# Substitutions in a minibinder against flavodoxin

The target is flavodoxin from Flavobacteriia.

Target sequence: MPRATIVYASWTGNSEEIAEYLAESFQKLNVDVRLSECQQIDAKDLLDADICVVSTYTFGSRGDLPDEIVGFYFDLEKVDLTGRVFGATGSGEEFYGYFCKSVDDFDKQFEKTGAVRGAEPLKIELNPSEEDEKRLDEFAKSLLDTWEGLKK

Starting binder: MSRQKTRRLIKRSLRFALILEYLEGFIPPEELEEAKKNFKSLQKALFKYGIGPQDVKMAVDEDYLDEKVDEVYNQ

Structure prediction before any mutation:
């Protein structure tokens, strides 16, 4: 049975809600889920997972990573996640520029680990709509399908 | 609507209200009225006044929020 770990950083609850929805979507797919706020987990703990997900927000005038996840971000490139699948998602605002830049940053950082991309970066404006929930269901399914393809 | 979705929506609404309560002490009344309209307006006000994640964590006690979600859901 595959295991997914979802790590989140949230400002006003949006990225946490995205992570919570994904956990529910994975559970419906019979995936064991660990859901953790980013300060409660180390990057090396991803070695316990088959599927690795980050749900992050973008903050600041230049599309900065949240301060609380910066350590996790830099530590991620030091972890060998070969044989695992990754996906990056999160929340942002289009009206300040740099829409969800931190999601792209994590997508690229995961590439350094040896893990396989299981879904394209999923960028949500503010809190997730019902249409965004459908996108999150597809995101979870794509991650699981990619992992199942690796087991062969 | 599922129990999980209902609880998430309650949590979203309560968090919104707690953040607005925090803002009331920092911004002019007319800007507060704009911030009340939706989450987009709220986040614009937070950004304008430099209210970041640590300020929100001080305004929104997660244990309190979870208790209030339970109370509202179980009515």
């Amino acid at each position: 049975m595959p295991r997914a770990t979802i790590v989140y950083a949230s400002w006003t609850g949006n990225s946490e809600e995205i992570a919570e929805y994904l956990a529910e979507s994975f559970q419906k797919l019979n995936v064991d889920v660990r859901l953790s706020e980013c300060q409660q987990i180390d990057a090396k703990d991803l070695l316990d997972a088959d599927i690795c997900v980050v749900s992050t927000y973008t903050f600041g005038s230049r599309g900065d990573l949240p301060d609380e996840i910066v350590g996790f971000y830099f530590d991620l490139e030091k972890v060998d996640l070969t044989g695992r699948v990754f996906g990056a998602t999160g929340s942002g605002e289009e009206f300040y520029g740099y829409f969800c830049k931190s999601v792209d940053d994590f997508d690229k950082q995961f590439e350094k680990t040896g893990a396989v991309r299981g879904a394209e970066p999923l960028k949500i404006e503010l809190n997730p709509s019902e249409e965004d929930e459908k996108r999150l269901d597809e995101f979870a399914k794509s991650l699981l399908d990619t992992w199942e393809g690796l087991k062969k | 609507m599922s129990r999980q979705k209902t609880r998430r929506l309650i949590k979203r609404s309560l968090r919104f209200a707690l953040i607005l309560e925090y803002l009331e002490g920092f911004i002019p009344p007319e800007e507060l009225e704009e911030a009340k309209k939706n989450f987009k307006s709220l986040q614009k006000a937070l950004f304008k006044y430099g209210i970041g994640p640590q300020d929100v964590k001080m305004a929104v006690d997660e244990d309190y929020l979870d208790e209030k979600v339970d109370e509202v859901y179980n009515q």

Every structure and every effect on binding described here is computed rather than measured.

Candidate 1. With F47R, the binder's predicted affinity for the target increases. In the starting design, F47 on binder helix 3 rests against target G60 and Y96. Arginine instead lies along target W11 and forms a salt bridge with E93. Its long stem can cover an aromatic ring while its positive tip pairs with an acid, which probably suits this mixed patch better than phenylalanine does. The F47R variant becomes the working design.

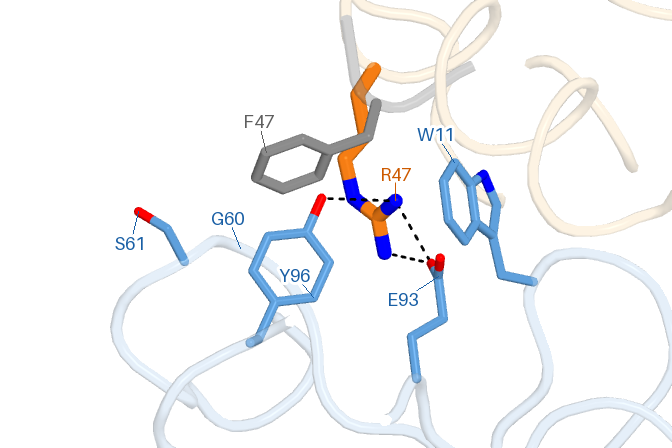
F47R near target W11, G60, E93 and Y96, with the old side chain in gray, the new one in orange and target residues in blue. The close-ups each come from a single predicted structure, whose polar contacts are dashed; the discussion ignores those that don't recur across predictions.

Candidate 2. L46Y/R47E likely makes a far poorer binder than the working design. On helix 3, tyrosine keeps the contact that L46 has with target W11, but E47 gives up both W11 and the salt bridge to E93 and finds no lasting partner. The binder shifts, and several other contacts break, including the bridge from its K5 to target E130. Placing a negative charge near E93 is a plausible cause, although the larger residue at 46 may share the blame. Neither substitution is kept.

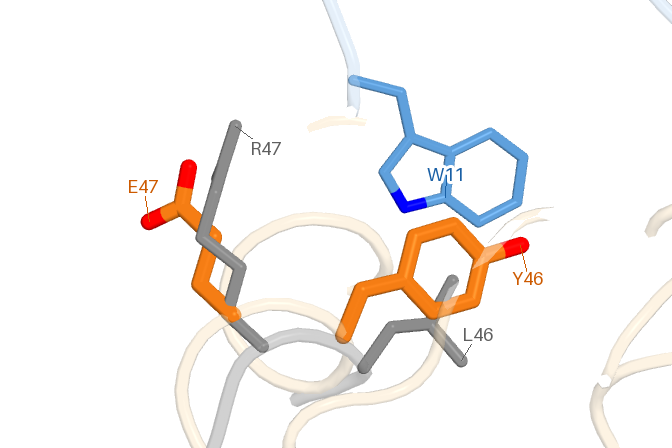
L46Y/R47E beside target W11, with the earlier binder superimposed on the new pose.

Candidate 3. The computed effect of R12F/I19V on binding is strongly unfavorable. Both positions are on helix 1. In the working design, R12 forms a salt bridge with target E17, leans on N127 and hydrogen-bonds to the backbone of P128, while binder I19 touches target T12. Phenylalanine cannot supply those polar interactions, and valine has less reach than isoleucine. The variant cannot be placed reliably on the target, so its own contacts are unknown, and the pair is dropped.

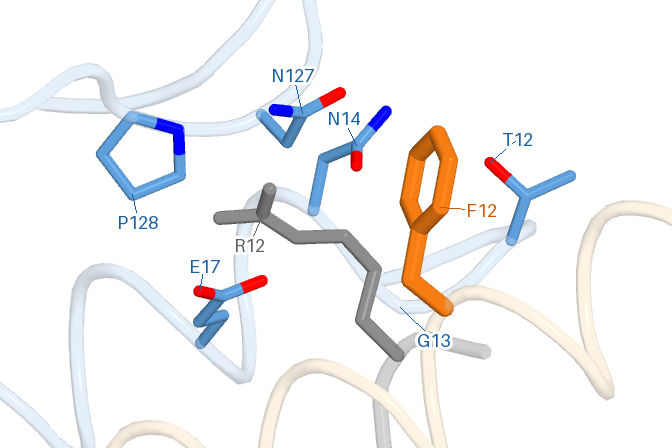
R12F overlaid on the earlier design's pose, near target E17, N127 and P128.

Candidate 4. Judged against the working design, R8L/R47H is predicted to weaken binding greatly. R8 on helix 1 normally lies against target Y21 and pairs with E24 and E133, while binder R47 pairs with target E93. Leucine is uncharged and histidine mostly so, which suggests that the binder loses charge pairing on two helices at once. No dependable bound structure emerges to show which loss matters more. Both arginines stay.

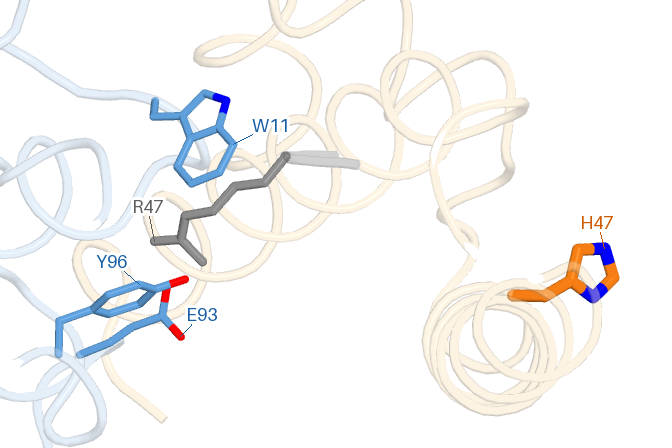
R47H overlaid on the earlier design's pose, with target W11, E93 and Y96.

Candidate 5. Modelled affinity rises with L42M. Neither leucine nor methionine at this helix 3 position makes a consistent contact with the target, but the surrounding interface adjusts. Binder R15 now touches target T12, binder V56 meets target W11, and binder R47 moves from W11 to target F95. The binder's Q43 and the backbone of its I51 also let go of W11. The flexible methionine may help the helices settle differently, though no direct contact explains the gain. L42M joins F47R in the working design.

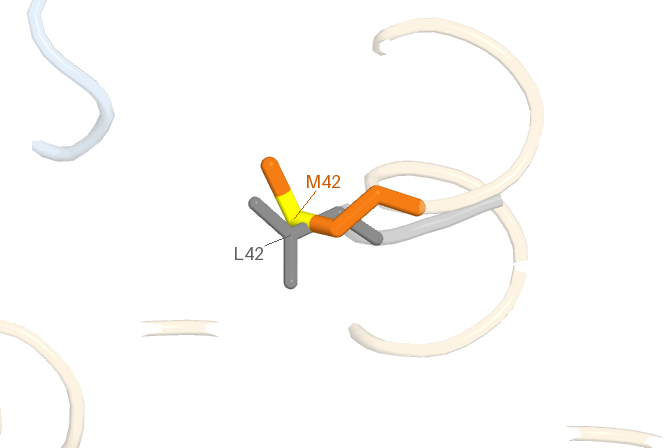
L42M on the binder, with no target residue close enough to be drawn.

Candidate 6. R8Q is expected to give a much poorer binder than the working design. Glutamine is polar but neutral, so it cannot reproduce the arginine's salt bridges to target E24 and E133. The binder adopts a different pose, in which Q8 sits against target F74 instead of Y21. Because this substitution comes alone, it suggests that R8 helps hold helix 1 in place on the acidic surface. R8 is retained.

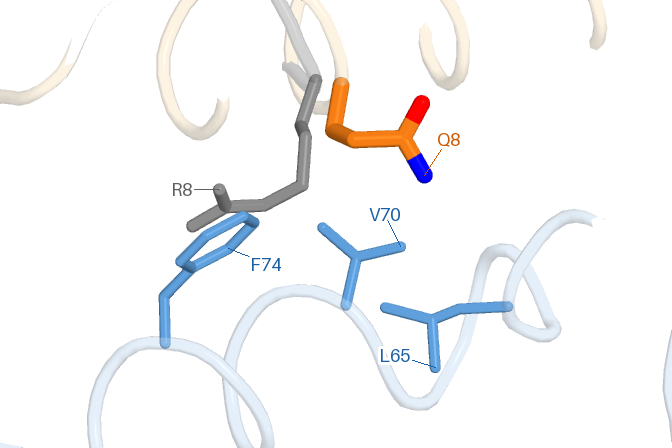
R8Q with target L65, V70 and F74, the earlier binder superimposed on the new pose.

Candidate 7. R47I has a strongly unfavorable effect on predicted binding. Isoleucine finds aromatic partners in target W11 and Y96, but the arginine's salt bridge to E93 and its contact with F95 are gone. Together with the first candidate, this implies that hydrophobic contact alone is worth less here than a side chain that also pairs with the acid. The working design keeps R47.

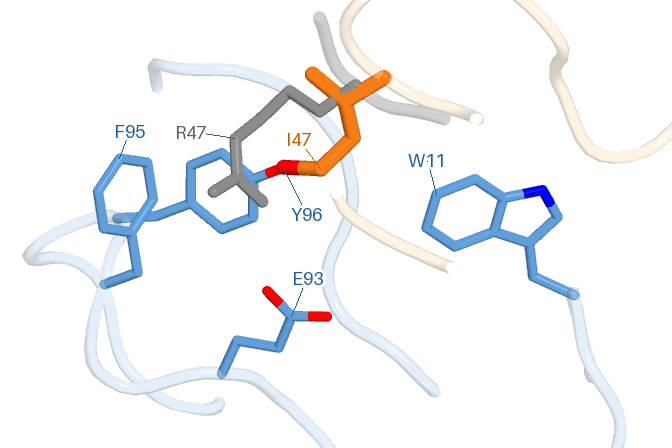
R47I among target W11, E93, F95 and Y96.

Candidate 8. Compared with the working design, R12W sharply diminishes computed binding. The substitution removes the arginine that engages target E17, N127 and the P128 backbone, and the binder's position on the target becomes uncertain. Tryptophan offers plenty of surface, but it has no positive charge for E17, and its rigid rings may fit poorly into this polar site. It is not carried forward.

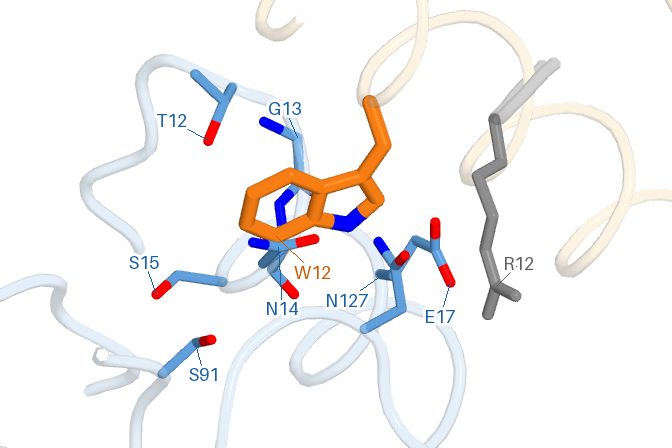
R12W overlaid on the earlier design's pose, near target N14, E17 and N127.

Candidate 9. The K5M/R12L variant's predicted affinity falls steeply. Near the start of helix 1, K5 ordinarily forms salt bridges with target E130 and E133, and farther along binder R12 pairs with target E17. Both replacements are hydrophobic and neutral, and no trustworthy pose is found. Losing R12 could be enough to account for the result, so the importance of K5 remains open. The working design is unchanged.

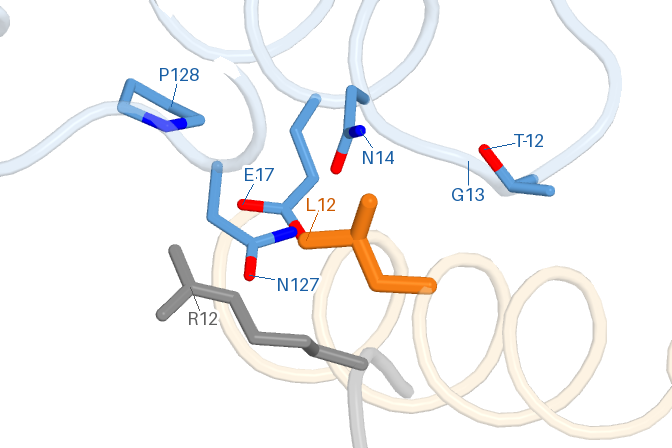
R12L overlaid on the earlier design's pose, alongside target E17, N127 and P128.

Candidate 10. A binder carrying R12E/P53I is likely far weaker than the working design. Glutamate at 12 would face target E17 with a like charge, turning attraction into repulsion. On helix 4, isoleucine replaces a proline whose compact ring nestles among target W11, Y57 and F59. Either change could be damaging, and the modelled complex is too uncertain to separate them. Both are set aside.

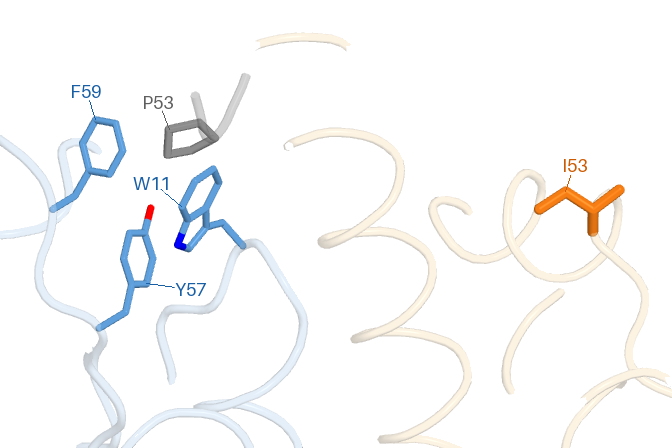
P53I overlaid on the earlier design's pose, with target W11, Y57 and F59.

Candidate 11. The modelled effect of V56L on binding is highly unfavorable. This helix 4 residue touches target W11 as either valine or leucine, yet with leucine the binder shifts, so that its R15 loses target T12 and its R47 loses target F95. The likely lesson is that space beside W11 is tight, and one extra carbon with different branching can displace contacts on other helices. V56 stays.

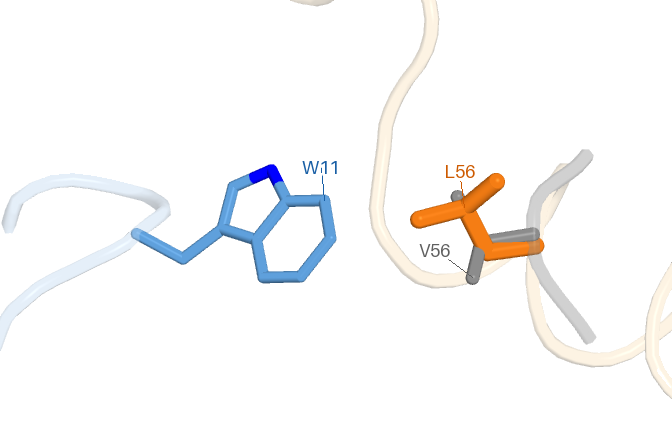
V56L next to target W11, with the earlier binder superimposed on the new pose.

Candidate 12. Relative to the working design, L46Y/P53I brings a large drop in predicted binding. Binder L46 and P53 both lie against target W11, and the proline also meets Y57 and F59. Enlarging both may crowd this aromatic cluster, although there is no reliable pose to confirm it. Each substitution has now appeared in two unfavorable pairs without being tested alone, so neither has a known individual cost. The pair is discarded.

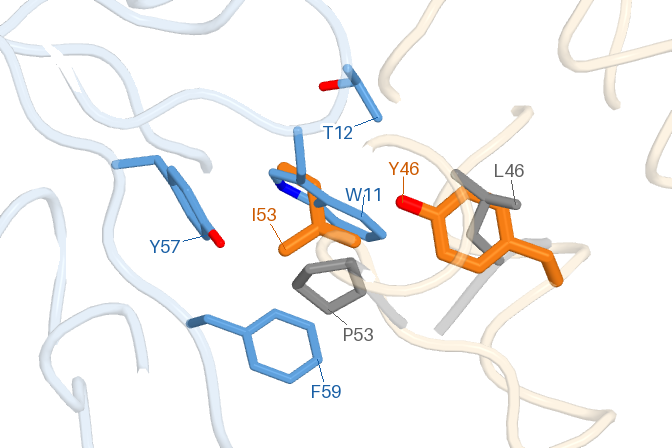
L46Y/P53I overlaid on the earlier design's pose, near target W11, T12, Y57 and F59.

Candidate 13. Computed affinity decreases with L46F. Phenylalanine preserves the leucine's contact with target W11, and binder R47 even picks up target Y96. However, binder Q43 loses both its hydrogen bond and its close contact with target T12, and binder F39 parts from target N127. The larger ring appears to fit at the expense of its neighbors on helix 3, so L46 remains.

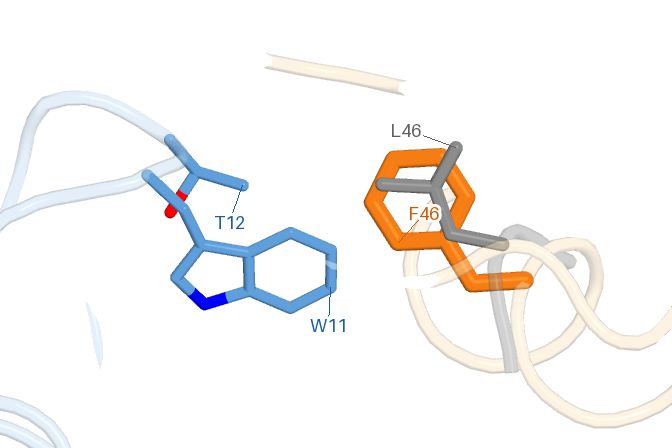
L46F beside target W11 and T12.

Candidate 14. D63K likely leaves the binder on par with the working design. Position 63 is on helix 5, and neither aspartate nor lysine has a persistent target contact there. Although the target surface is acidic, extra positive charge seems to offer little when it has no partner within reach. The substitution is not adopted.

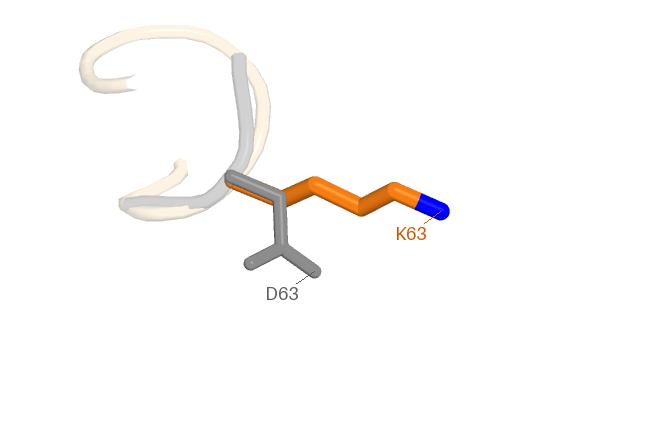
D63K on the binder, with no target residue near enough to appear.

Candidate 15. F39N/K44I has a favorable effect on predicted binding. Both changes are on helix 3. Where F39 only rests against target N127, asparagine hydrogen-bonds to N14 and N127 and touches L126. Binder K44 has no regular partner, whereas isoleucine settles against target F95. Binder K40 and Q43 also gain contact with F95, and binder M42 reaches target T12, though binder R12 loses its hydrogen bond to the target's P128 backbone. Each new side chain plausibly suits its surroundings, an amide among amides and a hydrocarbon against a ring, but the credit cannot be divided. Both enter the working design.

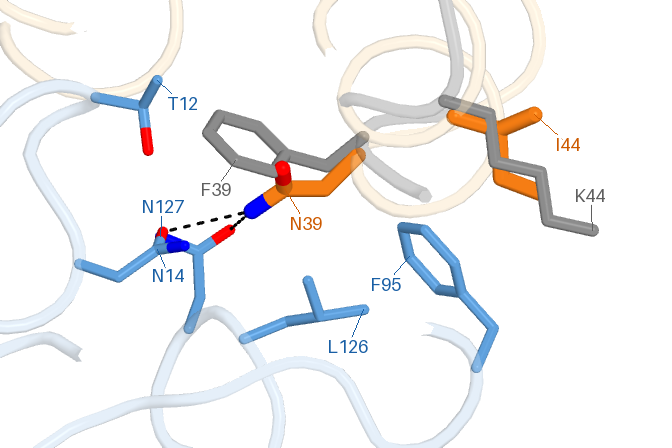
F39N/K44I with target T12, N14, F95, L126 and N127.

Candidate 16. Against the updated working design, R7Y/D66E makes essentially no difference to modelled binding. Position 7 on helix 1 has no stable target contact before or after. On helix 5, the longer E66 brings its negative charge close to target E16, which D66 does not engage, while binder R8 adds close contact with target E24. These effects may be small or may cancel. Neither substitution is kept.

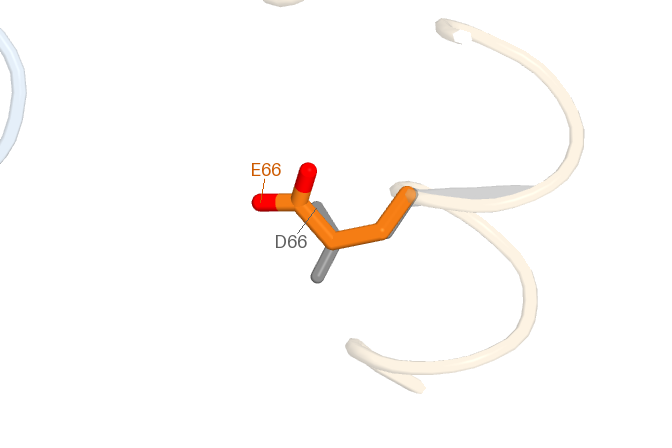
D66E on the binder, with no target residue within drawing range.

Candidate 17. The R12K/N39W variant's predicted affinity drops sharply. Lysine preserves the salt bridge to target E17 and the contact with N127. Tryptophan covers target N14, L126 and N127 but lacks the asparagine's hydrogen bonds. Elsewhere, binder R15 and M42 lose target T12, even as binder Q43 gains hydrogen bonds to target N14 and E93 and binder R47 regains target W11. A bulky ring in a polar site is a reasonable suspect, but lysine may also be an imperfect stand-in for arginine. The working design stays as it is.

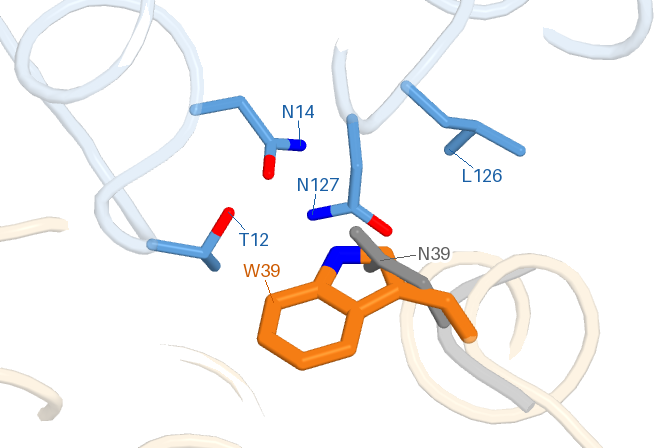
N39W among target T12, N14, L126 and N127.

The best design overall is candidate 15, which carries F39N/L42M/K44I/F47R. It is predicted to bind far better than the starting design, and its interface is modelled with confidence.

Final binder: MSRQKTRRLIKRSLRFALILEYLEGFIPPEELEEAKKNNKSMQIALRKYGIGPQDVKMAVDEDYLDEKVDEVYNQ

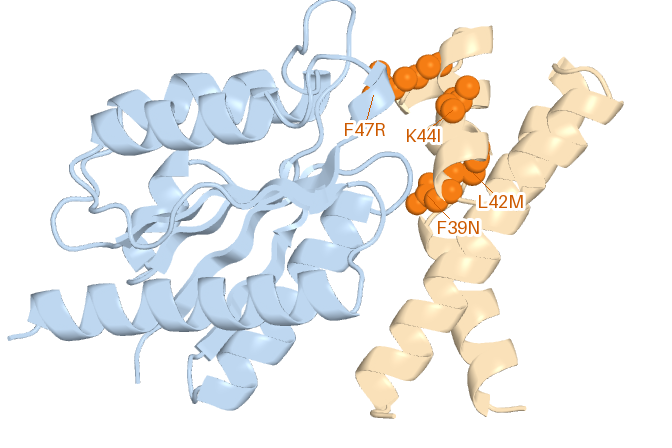
The final complex, with the target in pale blue, the binder in pale orange and the side chains of F39N/L42M/K44I/F47R as orange spheres.

Against this flavodoxin, the predictions favor positive side chains placed directly opposite the target's acids. On binder helix 1, K5 pairs with target E133, R8 with E24 and E133, K11 with E16 and E20, R12 with E17, and R15 with E16. Farther along the binder, R47 pairs with target E93 while lying against F59, F95 and Y96, and binder K57 reaches target E68. The case for arginine is strongest at 8, 12 and 47, where single replacements cause large predicted losses. Adding a positive charge away from the target, at 63, brings no computed benefit.

Around target W11, the predictions favor hydrophobic residues of modest size: binder L46, P53 and V56. On helix 3, they favor the combination of a small hydrogen-bonding residue at 39, facing target N14 and N127, with a hydrophobic one at 44, facing target F95. Methionine at 42 also helps, perhaps indirectly. The changes to avoid are neutralizing or reversing the paired arginines and adding bulk beside W11, where a larger side chain can keep its own contact while costing the binder others.